A minibinder against TsaE

The starting design, an 85-residue minibinder, laid its first strand alongside a strand of the target and rested its first helix against the neighbouring loops. The target was the tRNA threonylcarbamoyladenosine biosynthesis protein TsaE from Chloroflexota. All structures and outcomes described here were computed, and none was tested in the laboratory.

Target sequence: MNAVSHTRTYMSPDVQTTHRIGHIIGSCLGEGDVVLLNGDLGSGKTCLTQGIARGLGSEDNVRSPTFVIVAEYSGLIPIYHIDLYRLEKIGSIDNLYLEEYIYGEGVCIIEWPDRTQDSFPLGSFSVRLEKVNQTTRAIQVTVPKTKNNLLIRNLNIELPFRS

Starting binder sequence: MSRRRINRKNLLKLFELILSHGGIVVMKPTKRGRYRYRAKFDYDAFMKKLSPEEREEYIRLMKELGLEEYLKEGKDEISIYDVER

Co-folded model of the target and the binder:
Amino acid sequence: MNAVSHTRTYMSPDVQTTHRIGHIIGSCLGEGDVVLLNGDLGSGKTCLTQGIARGLGSEDNVRSPTFVIVAEYSGLIPIYHIDLYRLEKIGSIDNLYLEEYIYGEGVCIIEWPDRTQDSFPLGSFSVRLEKVNQTTRAIQVTVPKTKNNLLIRNLNIELPFRS
Amino acid sequence: MSRRRINRKNLLKLFELILSHGGIVVMKPTKRGRYRYRAKFDYDAFMKKLSPEEREEYIRLMKELGLEEYLKEGKDEISIYDVER
């Protein structure tokens, strides 16, 4: 009822569609935006991130930065790909080194955001990926109320809602 | 200059040690198939947190990775260039 956020779910039948969803998302992002990616291993977070990076104009190859915390990609603006999978002990985002990226002027894409108990910026986008079968993913996109619905409108033009 | 061939296992061990004690590691693609890594930490605080065994391991890893000059100066940031994936 309350329009605190706007959530839609999209079914992606293959890697190409997951990448396309990411591309549309990335084309709607700008300076200081944060995207929180939730999903189990193999759910397509890195594929989606590659799409997002392409939508932001990056030609870099995106790979999971699991063994390093931050991967920086070059696009129209800097792209910071953060993977919190290995930082199980982090109970907050008060690590000063991460704050440089999360509150910086680039786009920050965070995998495994639930590994910390601290909140992220209020204007953060949220995406949840769930494996439906070997090739199909359910991709739930949440846009915070402080942002316009351009991202959701563009996705709706290209993709059906969750069946 | 000379291109250093990085032992990936030792590099990952170094990164795990830094990450476990409050530092971070940043990776940036530079050229086709190559990367720059920067490890950032508070050197004095980091060294105080290490057990004697961990300190010996840190020194060993830094030497094997060709990063001895960082040990001499106690630097808060280590840069590793031209790493092939």
């Amino acid at each position: 009822m309350n329009a605190v956020s706007h959530t839609r779910t999209y079914m992606s039948p293959d890697v190409q569609t997951t990448h396309r969803i990411g591309h549309i998302i990335g084309s709607c992002l700008g300076e200081g935006d944060v995207v929180l990616l939730n999903g189990d291993l193999g759910s397509g977070k890195t594929c989606l991130t590659q799409g997002i990076a392409r939508g932001l104009g990056s030609e870099d190859n995106v790979r999971s930065p699991t063994f390093v915390i931050v991967a920086e990609y070059s696009g129209l603006i800097p792209i910071y790909h953060i993977d919190l999978y290995r930082l199980e002990k982090i109970g907050s985002i008060d690590n000063l080194y991460l704050e440089e990226y999360i509150y910086g002027e680039g786009v920050c894409i965070i995998e495994w955001p639930d590994r910390t108990q601290d909140s992220f910026p209020l204007g953060s986008f949220s995406v949840r990926l769930e494996k439906v079968n070997q090739t199909t993913r359910a991709i739930q996109v949440t846009v915070p109320k402080t942002k316009n619905n351009l991202l959701i409108r563009n996705l709706n033009i290209e993709l059906p809602f969750r069946s | 200059m000379s291109r250093r061939r990085i032992n990936r296992k030792n590099l990952l061990k170094l990164f795990e040690l830094i990450l476990s004690h409050g530092g971070i590691v940043v990776m940036k693609p530079t050229k086709r198939g190559r990367y720059r890594y920067r490890a950032k930490f508070d050197y004095d605080a980091f060294m105080k947190k290490l057990s004697p065994e961990e300190r010996e391991e840190y020194i060993r890893l830094m030497k094997e990775l060709g990063l001895e000059e960082y040990l001499k100066e106690g630097k808060d940031e280590i840069s590793i260039y031209d790493v092939e994936r």

The binder's Val25 and Met27 made backbone hydrogen bonds with the target's Ile69, Val70 and Glu72. From its helix, Leu12, Phe15 and Leu19 packed on the target's Phe67, Val68 and Ile69, respectively. Its second strand supplied salt bridges, from Arg38 to the target's Glu72 and from Lys40 to the target's Glu100. Each candidate was made from, and compared with, the best design so far, called the reference. Mutations always refer to the binder.

The first candidate was I24V+V26L+K40H. Ile24 had packed on the target's Tyr97, and Val26 on its Val70 and Tyr101. Lys40 had lain against Tyr97, paired with Glu100 and hydrogen-bonded to Tyr101. The combination was predicted to be strongly deleterious, and no reliable binding arrangement emerged. Histidine is shorter than lysine and mostly uncharged, so it may have failed to sustain the salt bridge, but the two strand mutations could equally have been responsible.

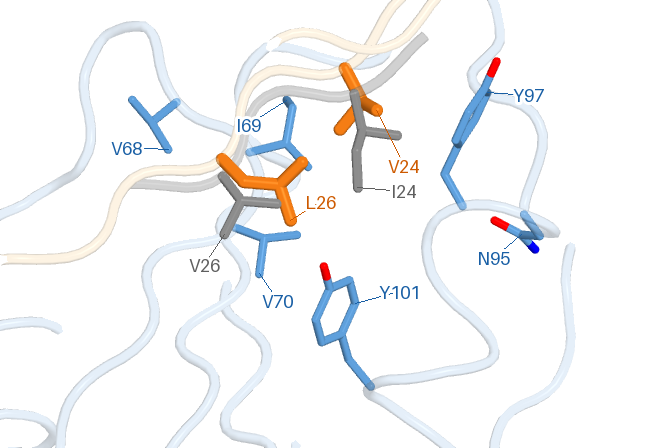
I24V and V26L near the target's Val70, Tyr97 and Tyr101, with old side chains in gray, new ones in orange and target residues in blue. Dashes in these pictures mark polar contacts in a single prediction; the text follows the consensus of the predictions, so the two can differ.

D42V replaced a loop aspartate that made a backbone hydrogen bond to the target's Tyr97. It was predicted to be neutral and was not kept. Valine retained the bond, as might be expected of a contact made through the main chain.

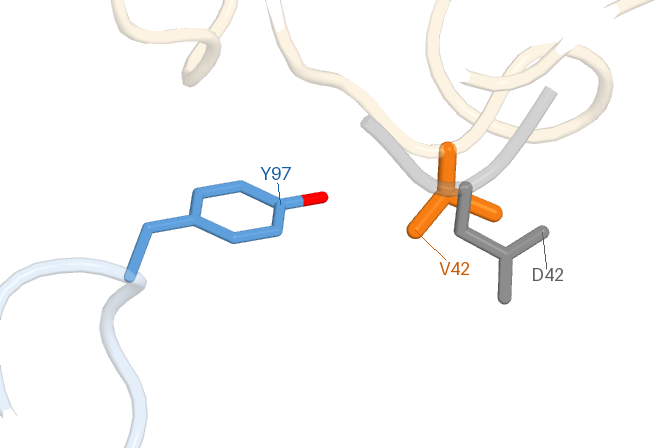
D42V beside the target's Tyr97.

V25I altered the paired strand, where Val25 packed on the target's Val68 and bonded to the backbone of its Ile69 and Val70. This mutation was predicted to be beneficial, and the candidate became the reference. Ile25 kept the same partners. Elsewhere, the binder's Val26 gained contact with the target's Glu72, while the salt bridge from the binder's Glu16 to the target's Arg86 was lost. Isoleucine shares the beta branching that suits valine to a strand, and its extra carbon probably filled the nonpolar junction better.

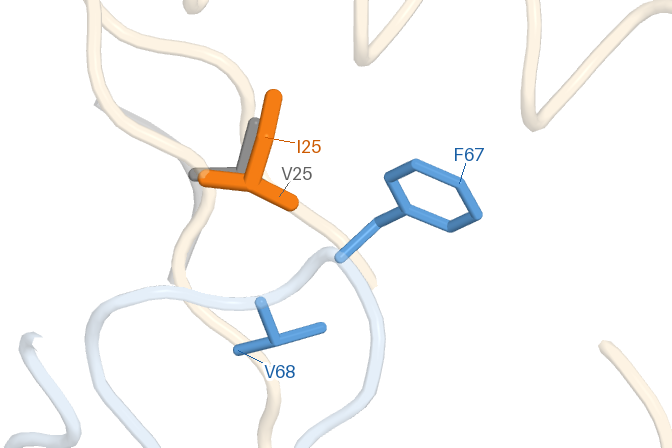
V25I with the target's Phe67 and Val68.

S20K changed a serine of the first helix that had no consistent contact with the target. The predicted effect was neutral, and the reference stood. Lysine only grazed the target's Ile90, apparently too lightly to matter.

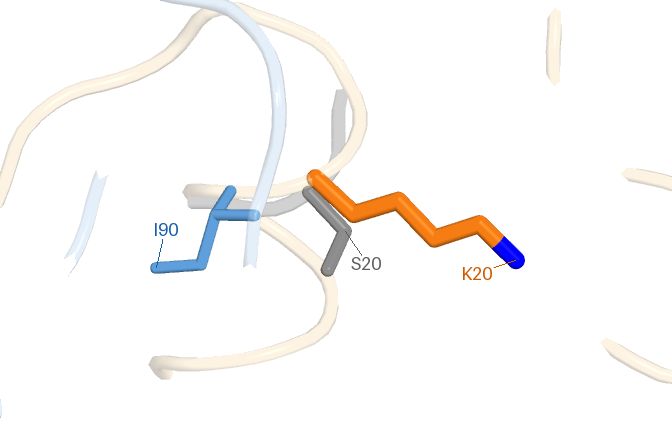
S20K near the target's Ile90.

G22V lay in the loop leading into the paired strand, where Gly22 brushed the target's Ile93, Asp94 and Tyr97. It was predicted to be deleterious. Valine made no lasting contact with the target. Glycine can adopt backbone angles that are difficult for a branched residue, so the mutation may have reshaped the turn.

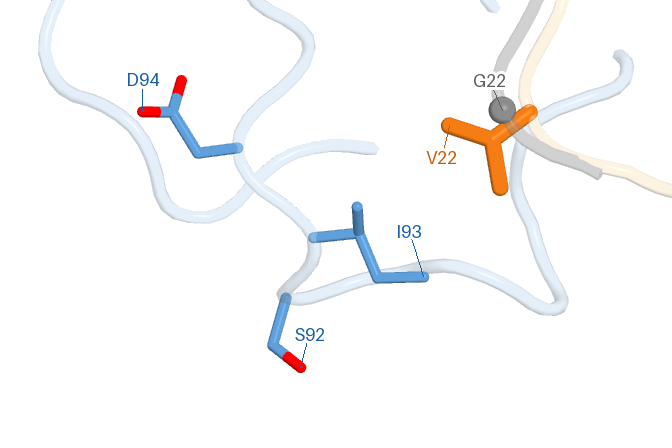
G22V near the target's Ser92, Ile93 and Asp94.

The adjacent Gly23, which lightly touched the target's Ile93, was the site of G23D. This candidate was predicted to be strongly deleterious, and the binder could no longer be placed with confidence. Aspartate may have strained the turn or brought a charge into a close, largely nonpolar space. Without a dependable structure, neither explanation could be confirmed.

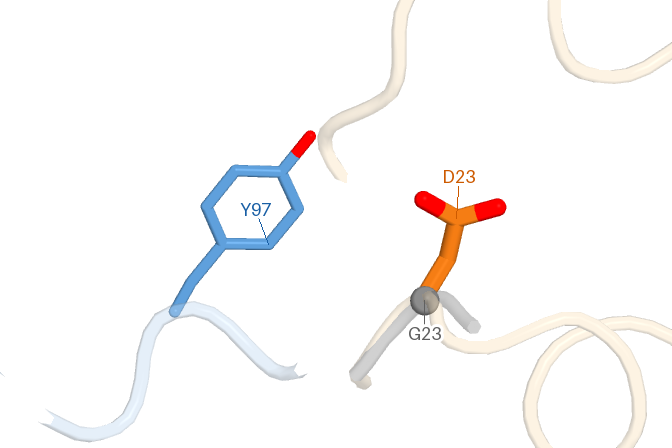
G23D with the target's Tyr97.

L19F+I24L+Y37F changed the helix and two strands together. Leu19 had packed on the target's Phe67, Ile69 and Ile90, Ile24 on its Ile93 and Tyr97, and Tyr37 on its Val68. Together the mutations were predicted to be deleterious. Phe19 exchanged the target's Phe67 for Leu96, Leu24 lay against its Ile69, Val70, Tyr97 and Leu98, and Phe37 stayed on Val68. Meanwhile the binder's Val26 lost its packing on the target's Glu72, and the binder's Lys40 its packing on Tyr97. The new nonpolar contacts may have disturbed the seating of the strands, although no one mutation could be blamed.

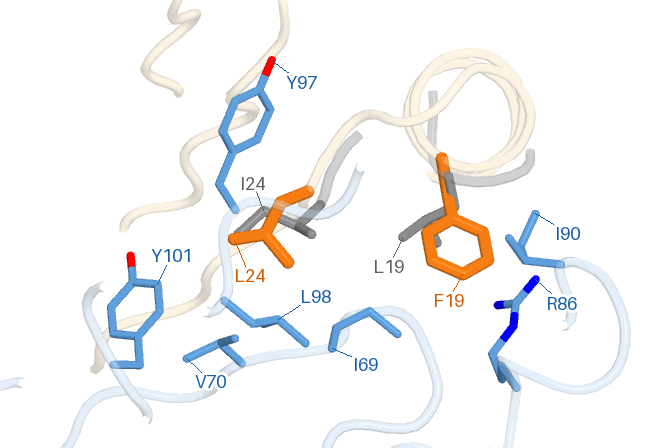
I24L and L19F among the target's Ile69, Val70, Ile90, Tyr97 and Leu98.

In E16K+V26I+K40Y, the replaced Glu16 had only skimmed the target's Phe67. Val26 had packed on the target's Val70, Glu72 and Tyr101, and Lys40 had engaged its Tyr97, Glu100 and Tyr101. The set was predicted to be strongly deleterious, leaving no trustworthy model of the complex. Like the first candidate, it enlarged Val26 and removed the charge of Lys40, which suggested that one or both were important. The reversal of charge at position 16, near the target's Arg86, may also have contributed.

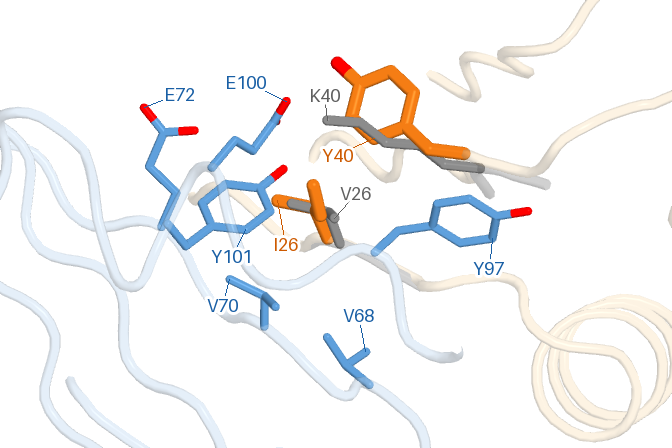
V26I and K40Y with the target's Val70, Glu72, Tyr97, Glu100 and Tyr101.

L19A+M27F+E73S replaced Leu19, on the target's Phe67, Ile69 and Ile90, and Met27, which packed on its Val68 and paired with its strand. The binder's Glu73, in the fourth helix, had no stable target contact. The outcome was predicted to be deleterious. Ala19 barely reached Phe67, whereas Phe27 kept the backbone bonds and spread over the target's Pro65, Val68, Ala71 and Tyr73. The binder's Ile25 also gained contact with Phe67. Alanine may have left too little to cover Ile69, or the rigid ring at position 27 may have fitted poorly despite its wider reach.

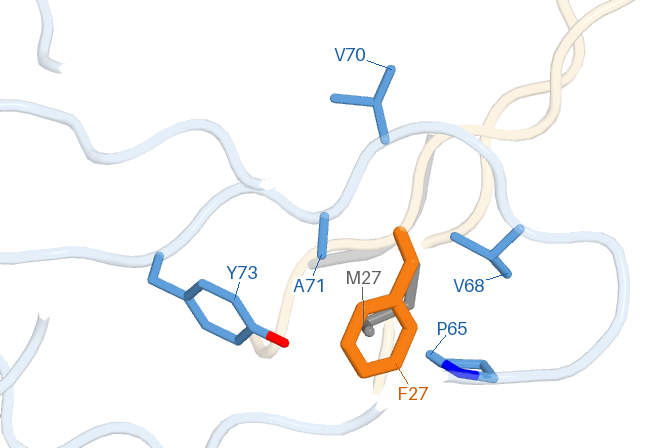
M27F with the target's Pro65, Val68, Ala71 and Tyr73.

L12E+F15G+L19V remodelled one face of the first helix. In the reference, Leu12 packed on the target's Phe67, Phe15 had no persistent target contact, and Leu19 lay on the target's Phe67, Ile69 and Ile90. These mutations were predicted to be beneficial and joined V25I in the new reference. Glu12 still packed on Phe67, presumably through its methylene groups, Gly15 just touched that ring, and Val19 packed on Ile69. The binder's Ile25 gained contact with Phe67 here too. Smaller side chains may have let the ring settle between helix and strand, offsetting the usual cost of glycine in a helix, but the individual contributions were not separated.

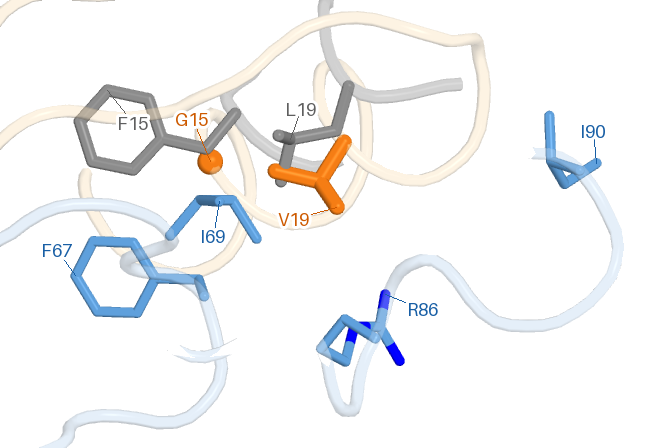
L19V and F15G near the target's Phe67, Ile69, Arg86 and Ile90.

R5N+F41R+D82V involved the margins of the interface. Neither Arg5, in a loop, nor Asp82, in the third strand, held a contact with the target, and Phe41 only brushed the target's Tyr97. The candidate was predicted to be deleterious. Arg41 touched Tyr97 just as lightly, and Asn5 and Val82 found no partners. The binder's Arg85 moved away from the like charge of the target's Arg63, which would ordinarily help. The contacts therefore did not explain the result.

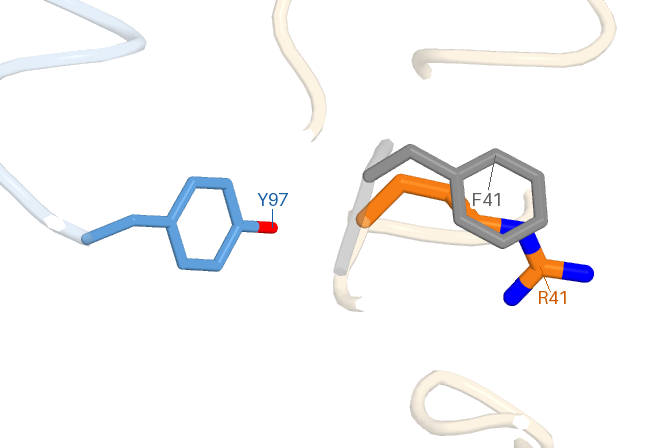
F41R, from the combined candidate, beside the target's Tyr97.

M27L returned to the paired strand, where Met27 now packed on the target's Pro65 as well as Val68. On its own, this mutation was predicted to be deleterious. Leucine preserved the backbone bonds and the Val68 contact but did not reach Pro65, and the binder's Arg85 again left the target's Arg63. The long, flexible, unbranched methionine probably followed this surface better than leucine, and perhaps better than the phenylalanine tried earlier.

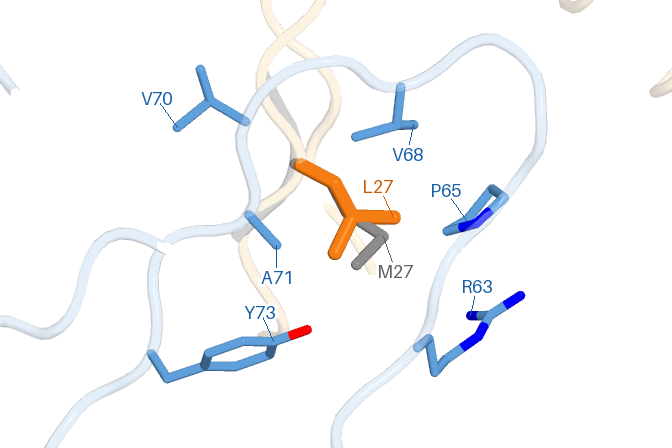
M27L with the target's Pro65, Val68, Val70, Ala71 and Tyr73.

Y43F removed a hydroxyl from a residue of the second helix that made no regular contact with the target. The change was predicted to be neutral and was set aside. Phenylalanine likewise stayed clear of the target, and the hydroxyl seemed dispensable.

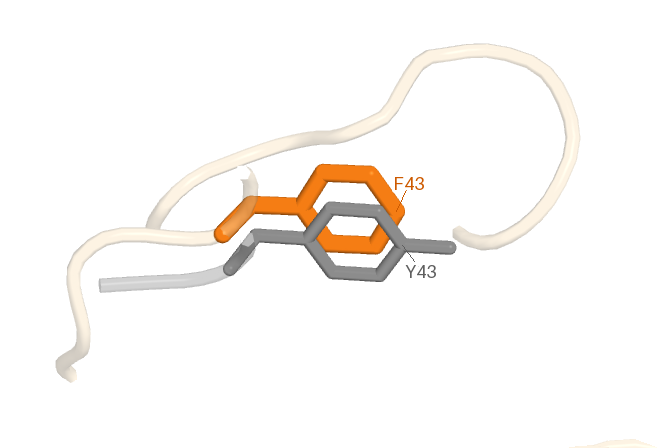
Y43F, with no target residue close enough to be drawn.

F41R was then examined alone, at the loop position that grazed the target's Tyr97. It was predicted to be neutral, so Phe41 remained. Arg41 made a backbone hydrogen bond to Tyr97, and the binder's Ile24 gained packing on the target's Ile93, to no net advantage. The earlier loss with R5N+F41R+D82V thus probably arose from one or both of the other mutations, or from the combination.

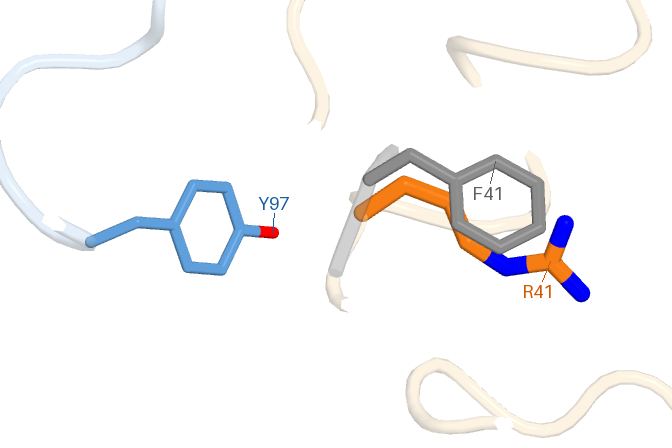
F41R alone, next to the target's Tyr97.

S20K was revisited on the remodelled helix, where Ser20 now hydrogen-bonded to the target's Arg86. Once more the mutation was predicted to be neutral, and it was not adopted. Lysine gave up the bond and formed no steady replacement, suggesting that this polar contact contributed little.

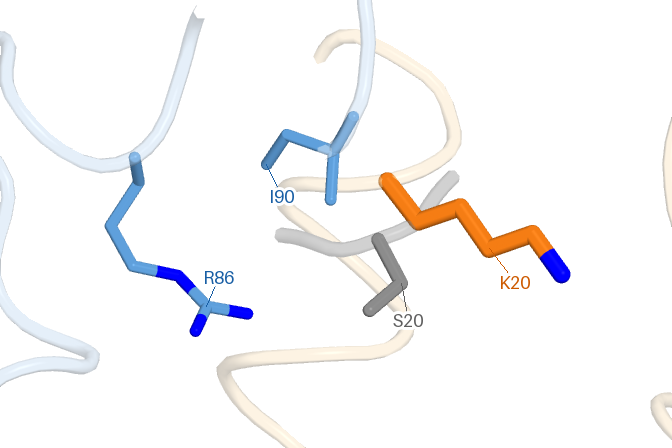
S20K near the target's Arg86 and Ile90.

K13R exchanged one basic residue for another at a position in the first helix with no sustained target contact. This too was predicted to be neutral, leaving the reference unchanged. Arginine found no partner on the target, and the conserved charge presumably left the helix much as before.

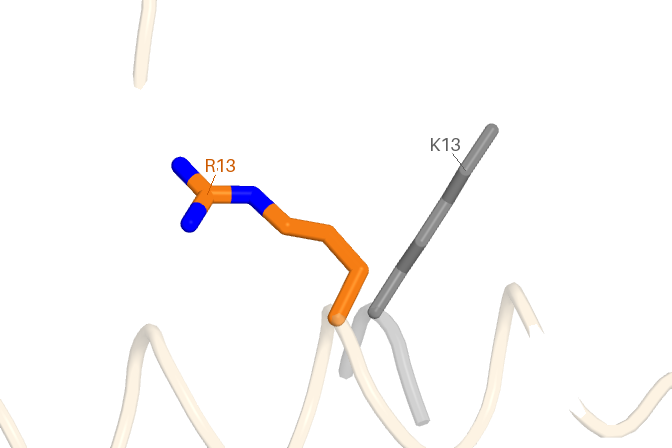
K13R, with no target residue near enough to be shown.

The best design overall carried L12E+F15G+L19V+V25I. It was predicted to be far better than the starting design, and its interface was modelled with confidence. The strand pairing persisted, the binder's Arg8, Leu11, Glu12, Ile25 and Tyr37 gathered around the target's Phe67, and the salt bridge from the binder's Glu16 to the target's Arg86 was present again.

Final binder sequence: MSRRRINRKNLEKLGELIVSHGGIIVMKPTKRGRYRYRAKFDYDAFMKKLSPEEREEYIRLMKELGLEEYLKEGKDEISIYDVER

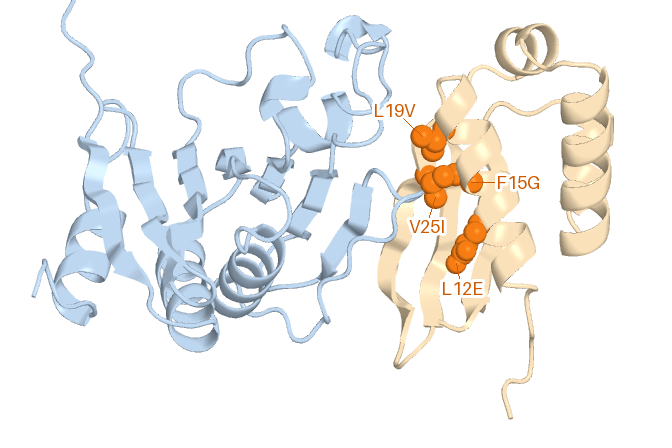
The whole final complex, with the target in pale blue, the binder in pale orange and the side chains that differ from the start as orange spheres.

For this target, the predictions favored a binder strand paired with the backbone from Ile69 to Glu72. On that strand they favored isoleucine at position 25, against the target's Phe67 and Val68, and methionine at 27, reaching its Pro65. They also favored glycines at binder positions 22 and 23, and a slimmer helix face with Glu12, Gly15 and Val19, supported only as a set. The binder's Ile24 and Val26, on the nonpolar surface formed by the target's Ile69, Val70 and Tyr97, and its Lys40, opposite the target's Glu100, seemed best retained, although they were changed only in combinations. Binder positions 13, 20 and 41 to 43 tolerated the single mutations tried. The predictions disfavored replacing the turn glycines, putting leucine at 27, and enlarging Val26 while removing the charge at 40.